Client: The target is an immunity protein 63 domain-containing protein: MSKIVEAVNVMISNQDKIDSTYQGIYEPEVFFRYDKKHNWSILRNDAGDFYLHYYPAKYKVEDLASWPEEAWHEFRGMVSYNSKDLGTKEAKDSLRELYTVVKEKVFGMDDVLADIIKSDATW

The starting design is a 69-residue minibinder: SEELRRLARELRAKIFELERRGLVERSNVRRYYSQLNELKDMIKEGEYSDEYIREEIEAVRAMVDEFLQ

Backbone model:
Amino acid sequence: MSKIVEAVNVMISNQDKIDSTYQGIYEPEVFFRYDKKHNWSILRNDAGDFYLHYYPAKYKVEDLASWPEEAWHEFRGMVSYNSKDLGTKEAKDSLRELYTVVKEKVFGMDDVLADIIKSDATW
Amino acid sequence: SEELRRLARELRAKIFELERRGLVERSNVRRYYSQLNELKDMIKEGEYSDEYIREEIEAVRAMVDEFLQ
């Protein structure tokens, strides 16, 4: 198991440390911060492959998520991983799960589900 | 080296063509720009040999050229 897949699984297991999530200008892509320190984006393309990008700590994911593609022409320090190059079912499944977790956080699904559950308990 | 600067300019033009034609996923275009800009920094700073930098530029160019063909 590669170190990136291990790191992805740790992030999935510690979802409370995914502490900022933003929808990117490019609709399939969502940005998130892990442990107030590590800046990421994740997306699924039309072919069903997942991409995970790492960004230098000097940036804020809120800012990156708002950048049009032209702003990226001078960018430096991006590290990219993708499910196709990693080449295992385990890597793809881990990236898929992380994508789902981050997407749900962007839409605030934890709050929605908790509210629905709480309303049943009231009655 | 002037040769390395020329190769970097040529690679940038190819990445721009790739982007303009919409031939690849946007995340790959951003990755190619990031790789190029780091190589341009290496040329400016002189920390690496010209041969190493040339090989890295040509590796990125080869990947970009696959999509332009």

What does the site look like?

Consultant: The binder's second helix lies against the target's stretch from Trp72 to Met78, which runs from a helix into a loop. The binder's preceding loop and the start of that second helix reach the target's Tyr26 and strand residues including Tyr51 and His53. The first helix meets the target's His73 and Glu74. All structures and binding effects here are a model's presumably reasonable guesses, not measurements.

Client: Is p.Ser34Phe a gain-of-affinity edit?

Consultant: No, it reduces predicted affinity. Ser34, in the binder's second helix, rests against the target's Phe75 and hydrogen-bonds to the backbone of Gly77 and Met78. The variant has no reliable placement, probably because phenylalanine lacks the hydroxyl and needs much more room.

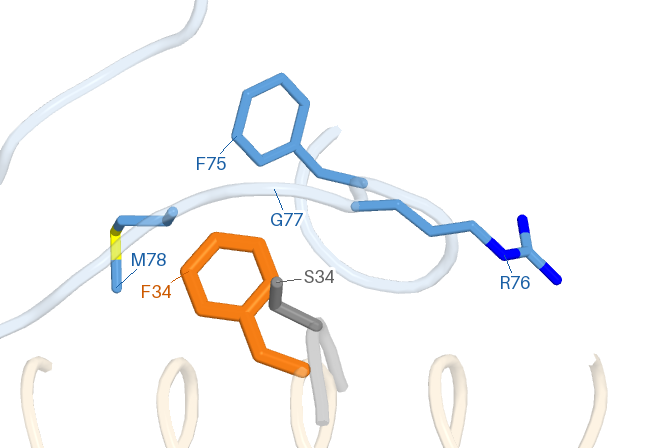
The p.Ser34Phe edit, old side chain gray and new orange, with target residues Phe75, Gly77 and Met78 in blue. Throughout, dashed lines are the polar contacts of just the one model drawn; only those that persist from model to model count as bonds in the text.

Client: Is binding worse or better with p.Arg30Met?

Consultant: Worse, by prediction. Arg30, on the same helix, forms salt bridges with the target's Glu29 and Glu69 and lies against Trp72 and Met78. With methionine the binding mode is uncertain, suggesting that a long, neutral chain cannot replace the charge.

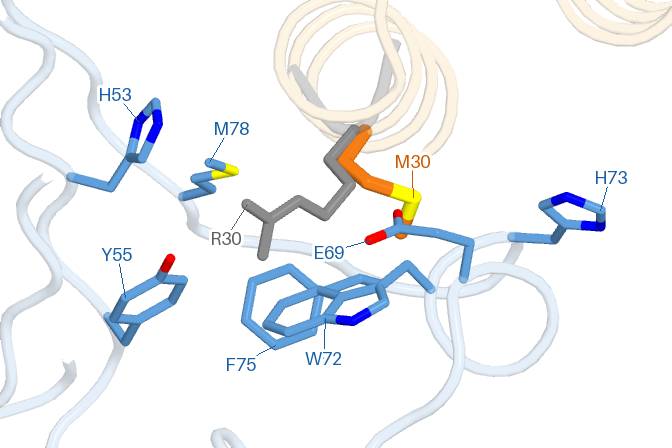
The p.Arg30Met variant overlaid on the earlier pose, with target Glu69, Trp72 and Met78.

Client: Evaluate the effect of p.Glu19Ser on affinity.

Consultant: Computed affinity decreases. Glu19, in the binder's first helix, touches and hydrogen-bonds to the target's His73. Serine is probably too short to reach, and the variant docks unconvincingly.

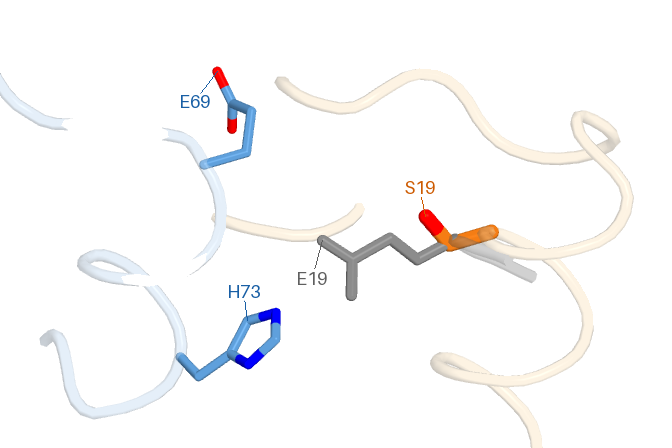
The p.Glu19Ser variant overlaid on the earlier pose, with target Glu69 and His73.

Client: Tell me what p.Tyr33Ile does to affinity.

Consultant: It is predicted to lower it. Tyr33, in the binder's second helix, leans on the target's His73. Isoleucine yields no dependable complex, perhaps because a branched chain fits histidine less well than a flat ring does.

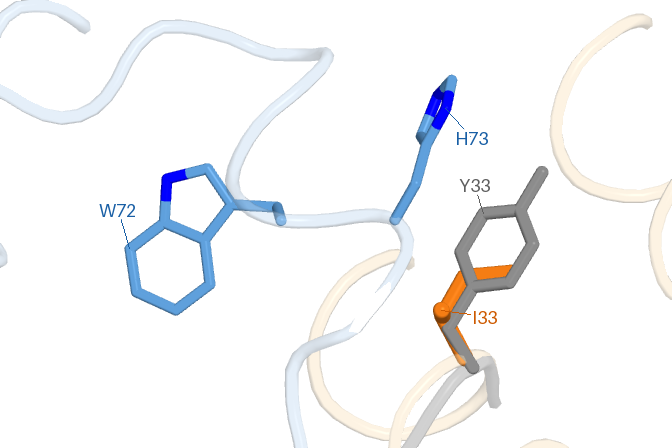
The p.Tyr33Ile edit beside target Trp72 and His73.

Client: Does p.Ala13Glu bind less well than the incumbent?

Consultant: No, about as well in the model. Neither residue at this first-helix position keeps contact with the target. The starting design remains the incumbent.

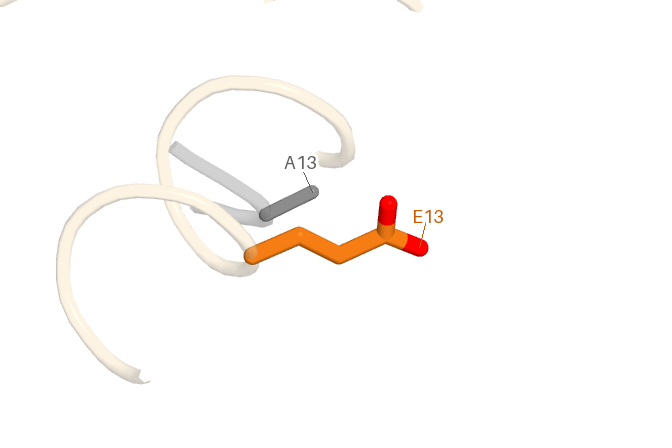
The p.Ala13Glu edit, with no target residue near enough to draw.

Client: Does p.Glu38Leu gain affinity?

Consultant: No, expected affinity falls. Glu38, in the binder's second helix, hydrogen-bonds to the backbone of the target's Gly77. Leucine's side chain cannot, which may explain why the variant finds no clear position.

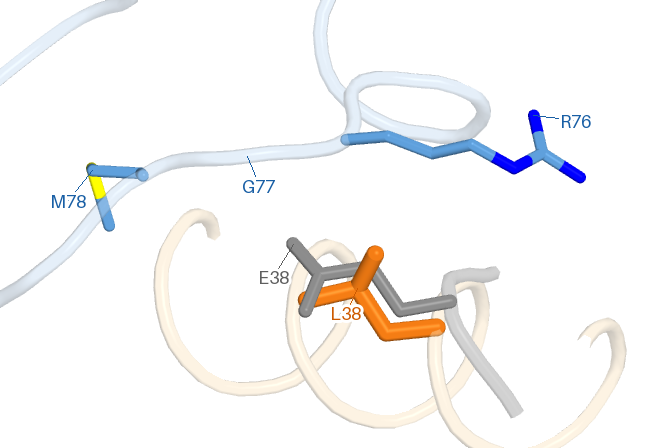
The p.Glu38Leu edit beside target Arg76, Gly77 and Met78.

Client: Is binding worse or better with p.Arg26Trp/p.Asn37Gln?

Consultant: Predicted binding is worse. In the binder's second helix, Arg26 lies against the target's Tyr26 and Glu69, while Asn37 hydrogen-bonds to the target's backbone at His73 and Phe75. The variant cannot be placed reliably. Tryptophan's bulk or glutamine's extra length could be responsible; this trial cannot separate them.

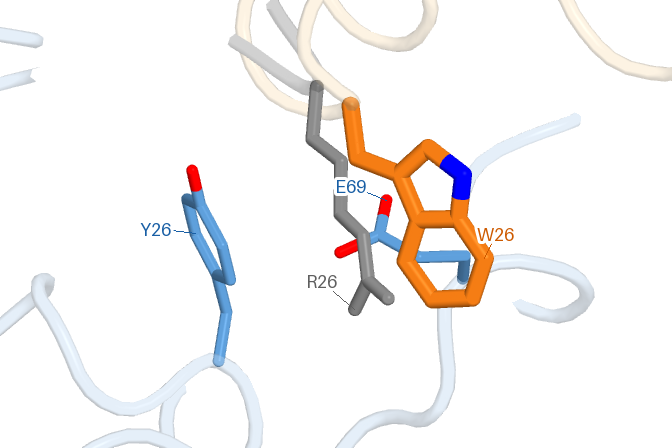
The p.Arg26Trp edit overlaid on the earlier pose, with target Tyr26 and Glu69.

Client: How does p.Glu25Thr affect affinity?

Consultant: Modelled affinity decreases. From the binder's loop, Glu25 hydrogen-bonds to the target's Tyr26 and also touches Leu43, Asn45 and Tyr51. The shorter threonine probably cannot span that patch, and its complex is uncertain.

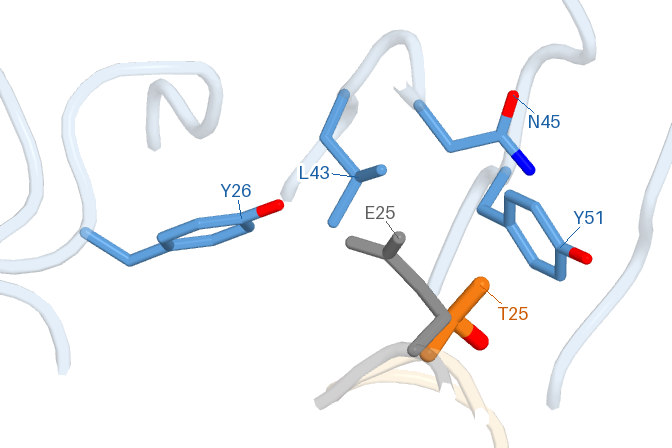
The p.Glu25Thr edit beside target Tyr26, Leu43, Asn45 and Tyr51.

Client: What does p.Arg31Leu do to affinity?

Consultant: Raises it, in the prediction. Arg31, in the binder's second helix, touches only the target's Ser80, whereas leucine also meets Met78. A hydrophobic side chain plausibly suits that methionine better than a charged one. This variant becomes the incumbent.

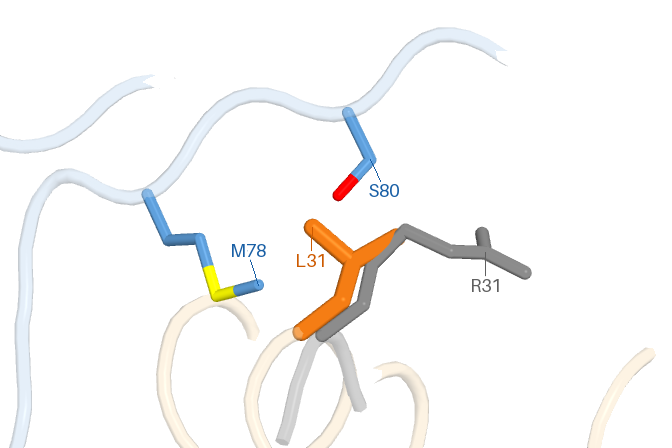
The p.Arg31Leu edit beside target Met78 and Ser80.

Client: Does p.Tyr33Phe/p.Lys40Glu bind less well than the incumbent?

Consultant: No, it is predicted to bind better. Phe33 keeps the ring against the target's His73 without the hydroxyl, and the binder's Phe16 now joins it there. Position 40, farther along the second helix, has no lasting target contact before or after its charge reversal. Neither edit can be credited alone, and both carry forward.

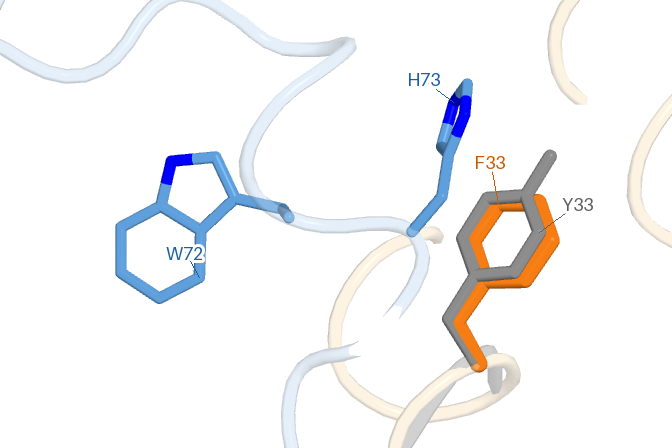
The p.Tyr33Phe edit beside target Trp72 and His73.

Client: Is p.Phe33Trp a gain-of-affinity edit?

Consultant: No, it reduces computed affinity. The larger ring touches the target's Trp72 as well as His73, and the binder's Arg30 gains a hydrogen bond to the target's Tyr55. These added contacts do not explain the loss.

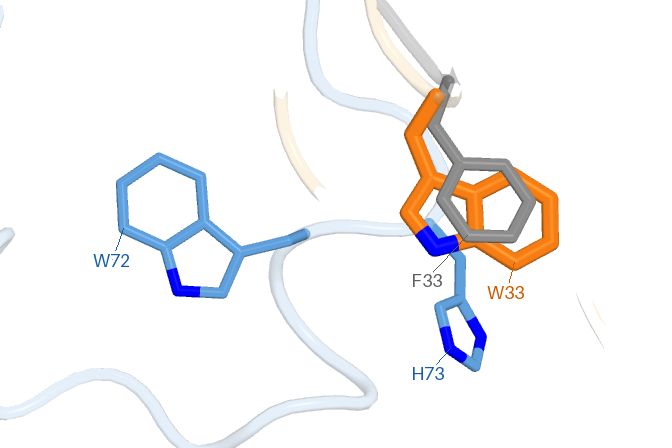
The p.Phe33Trp edit beside target Trp72 and His73.

Client: Is binding worse or better with p.Asn28Met?

Consultant: Far worse, by prediction. Both side chains, early in the second helix, touch the target's Tyr51. The binder's Glu25 loses contact with target Asn45 and gains packing against Tyr26, while the binder's Arg30 gains a hydrogen bond to target Tyr55. Methionine's length may disturb the neighbouring loop, though the contacts hardly explain so large a drop.

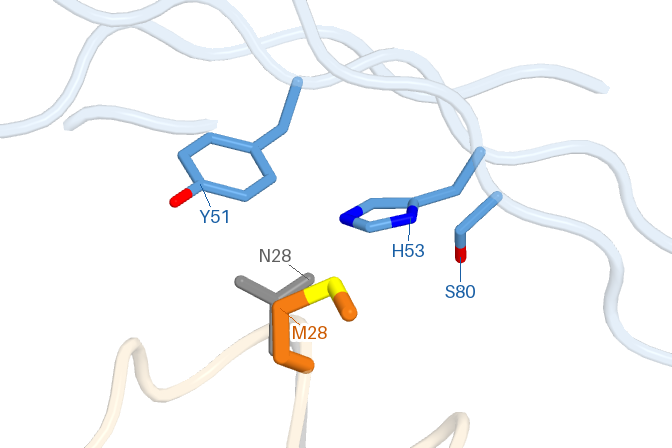
The p.Asn28Met edit beside target Tyr51, His53 and Ser80.

Client: Evaluate the effect of p.Leu31Val.

Consultant: Predicted affinity decreases. Valine still meets the target's Met78 and Ser80, but the binder's Ser27 no longer rests against the target's His53. The shorter, beta-branched side chain may change how the helix sits.

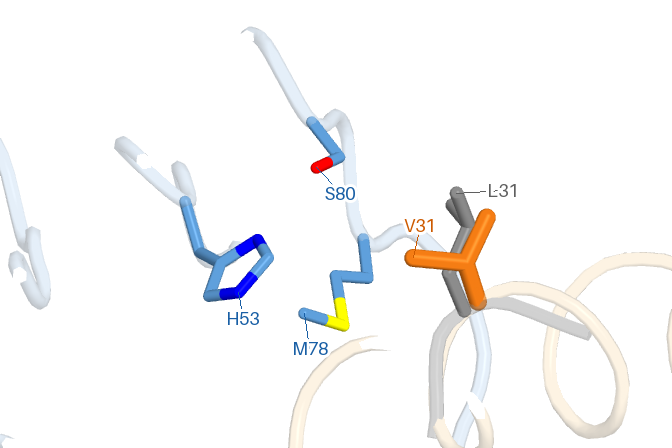
The p.Leu31Val edit beside target His53, Met78 and Ser80.

Client: Tell me what p.Asn28Val does to affinity.

Consultant: It is expected to raise it. Valine keeps the contact with the target's Tyr51. The binder's Glu25 switches its hydrogen bond from target Tyr26 to Asn45 and gains packing against Tyr26 and Leu43. A compact hydrophobic residue may fit here better than polar asparagine or long methionine. The edit joins the incumbent.

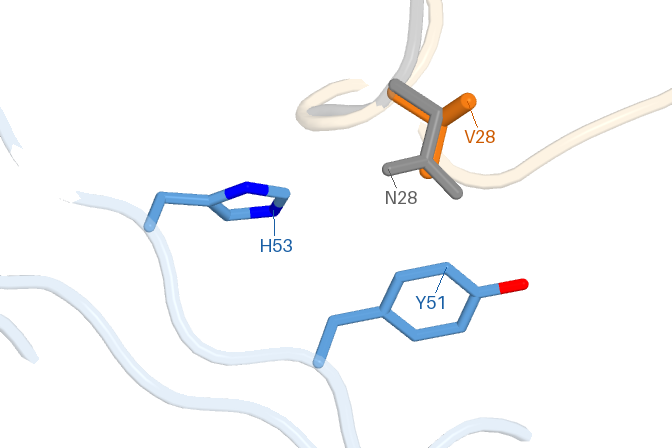
The p.Asn28Val edit beside target Tyr51 and His53.

Client: On this background, does p.Glu38Leu bind less well than the incumbent?

Consultant: Yes, less well in the model. Leucine retains glutamate's contact with the target's Arg76 but loses the hydrogen bond to the Gly77 backbone. As in the earlier trial, that bond seems to matter.

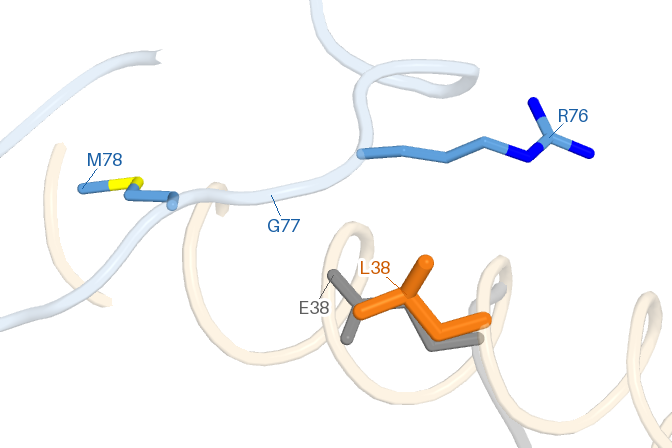
The p.Glu38Leu edit with target Arg76, Gly77 and Met78.

Client: Does p.Arg30Leu gain affinity?

Consultant: No, predicted affinity falls sharply. Leucine cannot make arginine's salt bridges to the target's Glu29 and Glu69, and no trustworthy complex emerges. Together with the methionine result, this points to a need for positive charge.

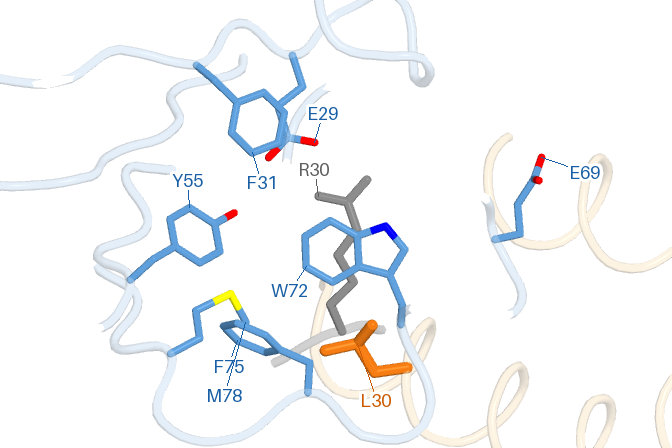
The p.Arg30Leu edit beside target Glu29, Glu69, Trp72 and Met78.

Client: Is binding worse or better with p.Asn37Gly?

Consultant: Far worse, as modelled. Asparagine hydrogen-bonds to the target's backbone at His73 and Phe75 and touches Glu74 and Arg76. Glycine has no side chain for that and may also loosen the helix. The variant's placement is unresolved.

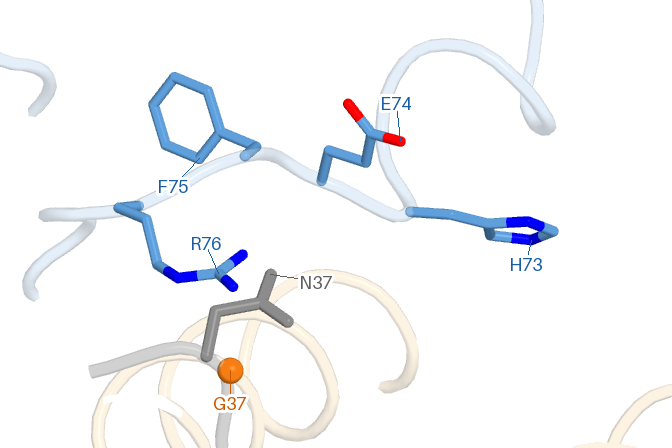
The p.Asn37Gly edit beside target His73, Glu74, Phe75 and Arg76.

Client: Which design ranks best overall?

Consultant: The one carrying p.Asn28Val/p.Arg31Leu/p.Tyr33Phe/p.Lys40Glu. It is predicted to bind far better than the start, with a confidently modelled interface.

Its sequence is: SEELRRLARELRAKIFELERRGLVERSVVRLYFSQLNELEDMIKEGEYSDEYIREEIEAVRAMVDEFLQ

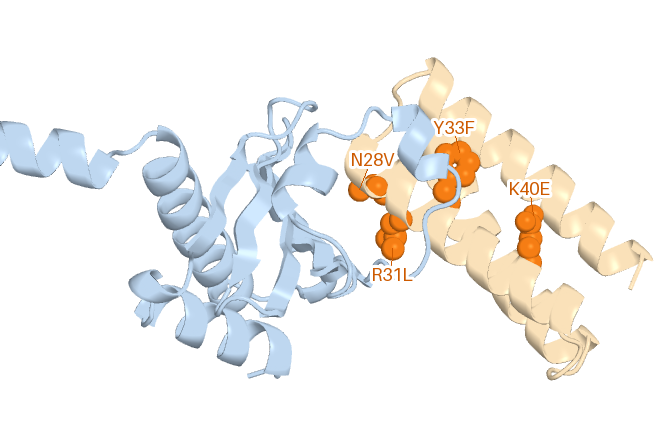
The whole final complex, target pale blue and binder pale orange, with side chains that differ from the start as orange spheres.

Client: What does this target want from a binder?

Consultant: The predictions favor a helix with polar anchors: Arg30 to pair with the target's Glu29 and Glu69, and Ser34, Asn37 and Glu38 to hydrogen-bond to the target's backbone between His73 and Met78. Outside that helix, they favor glutamate's reach at binder positions 19 and 25, toward the target's His73 and Asn45 respectively. The binder's Asp41 also pairs with target Arg76, though no trial tests it.

Around those anchors, they favor hydrophobic residues of fitting size: Val28 against target Tyr51, Leu31 against target Met78, and Phe33 against target His73, although Phe33 is only tested against tyrosine together with Glu40. They disfavor replacing the anchors with hydrophobic residues or glycine, shortening Glu19 or Glu25, and using methionine at 28, valine at 31, or isoleucine or tryptophan at 33.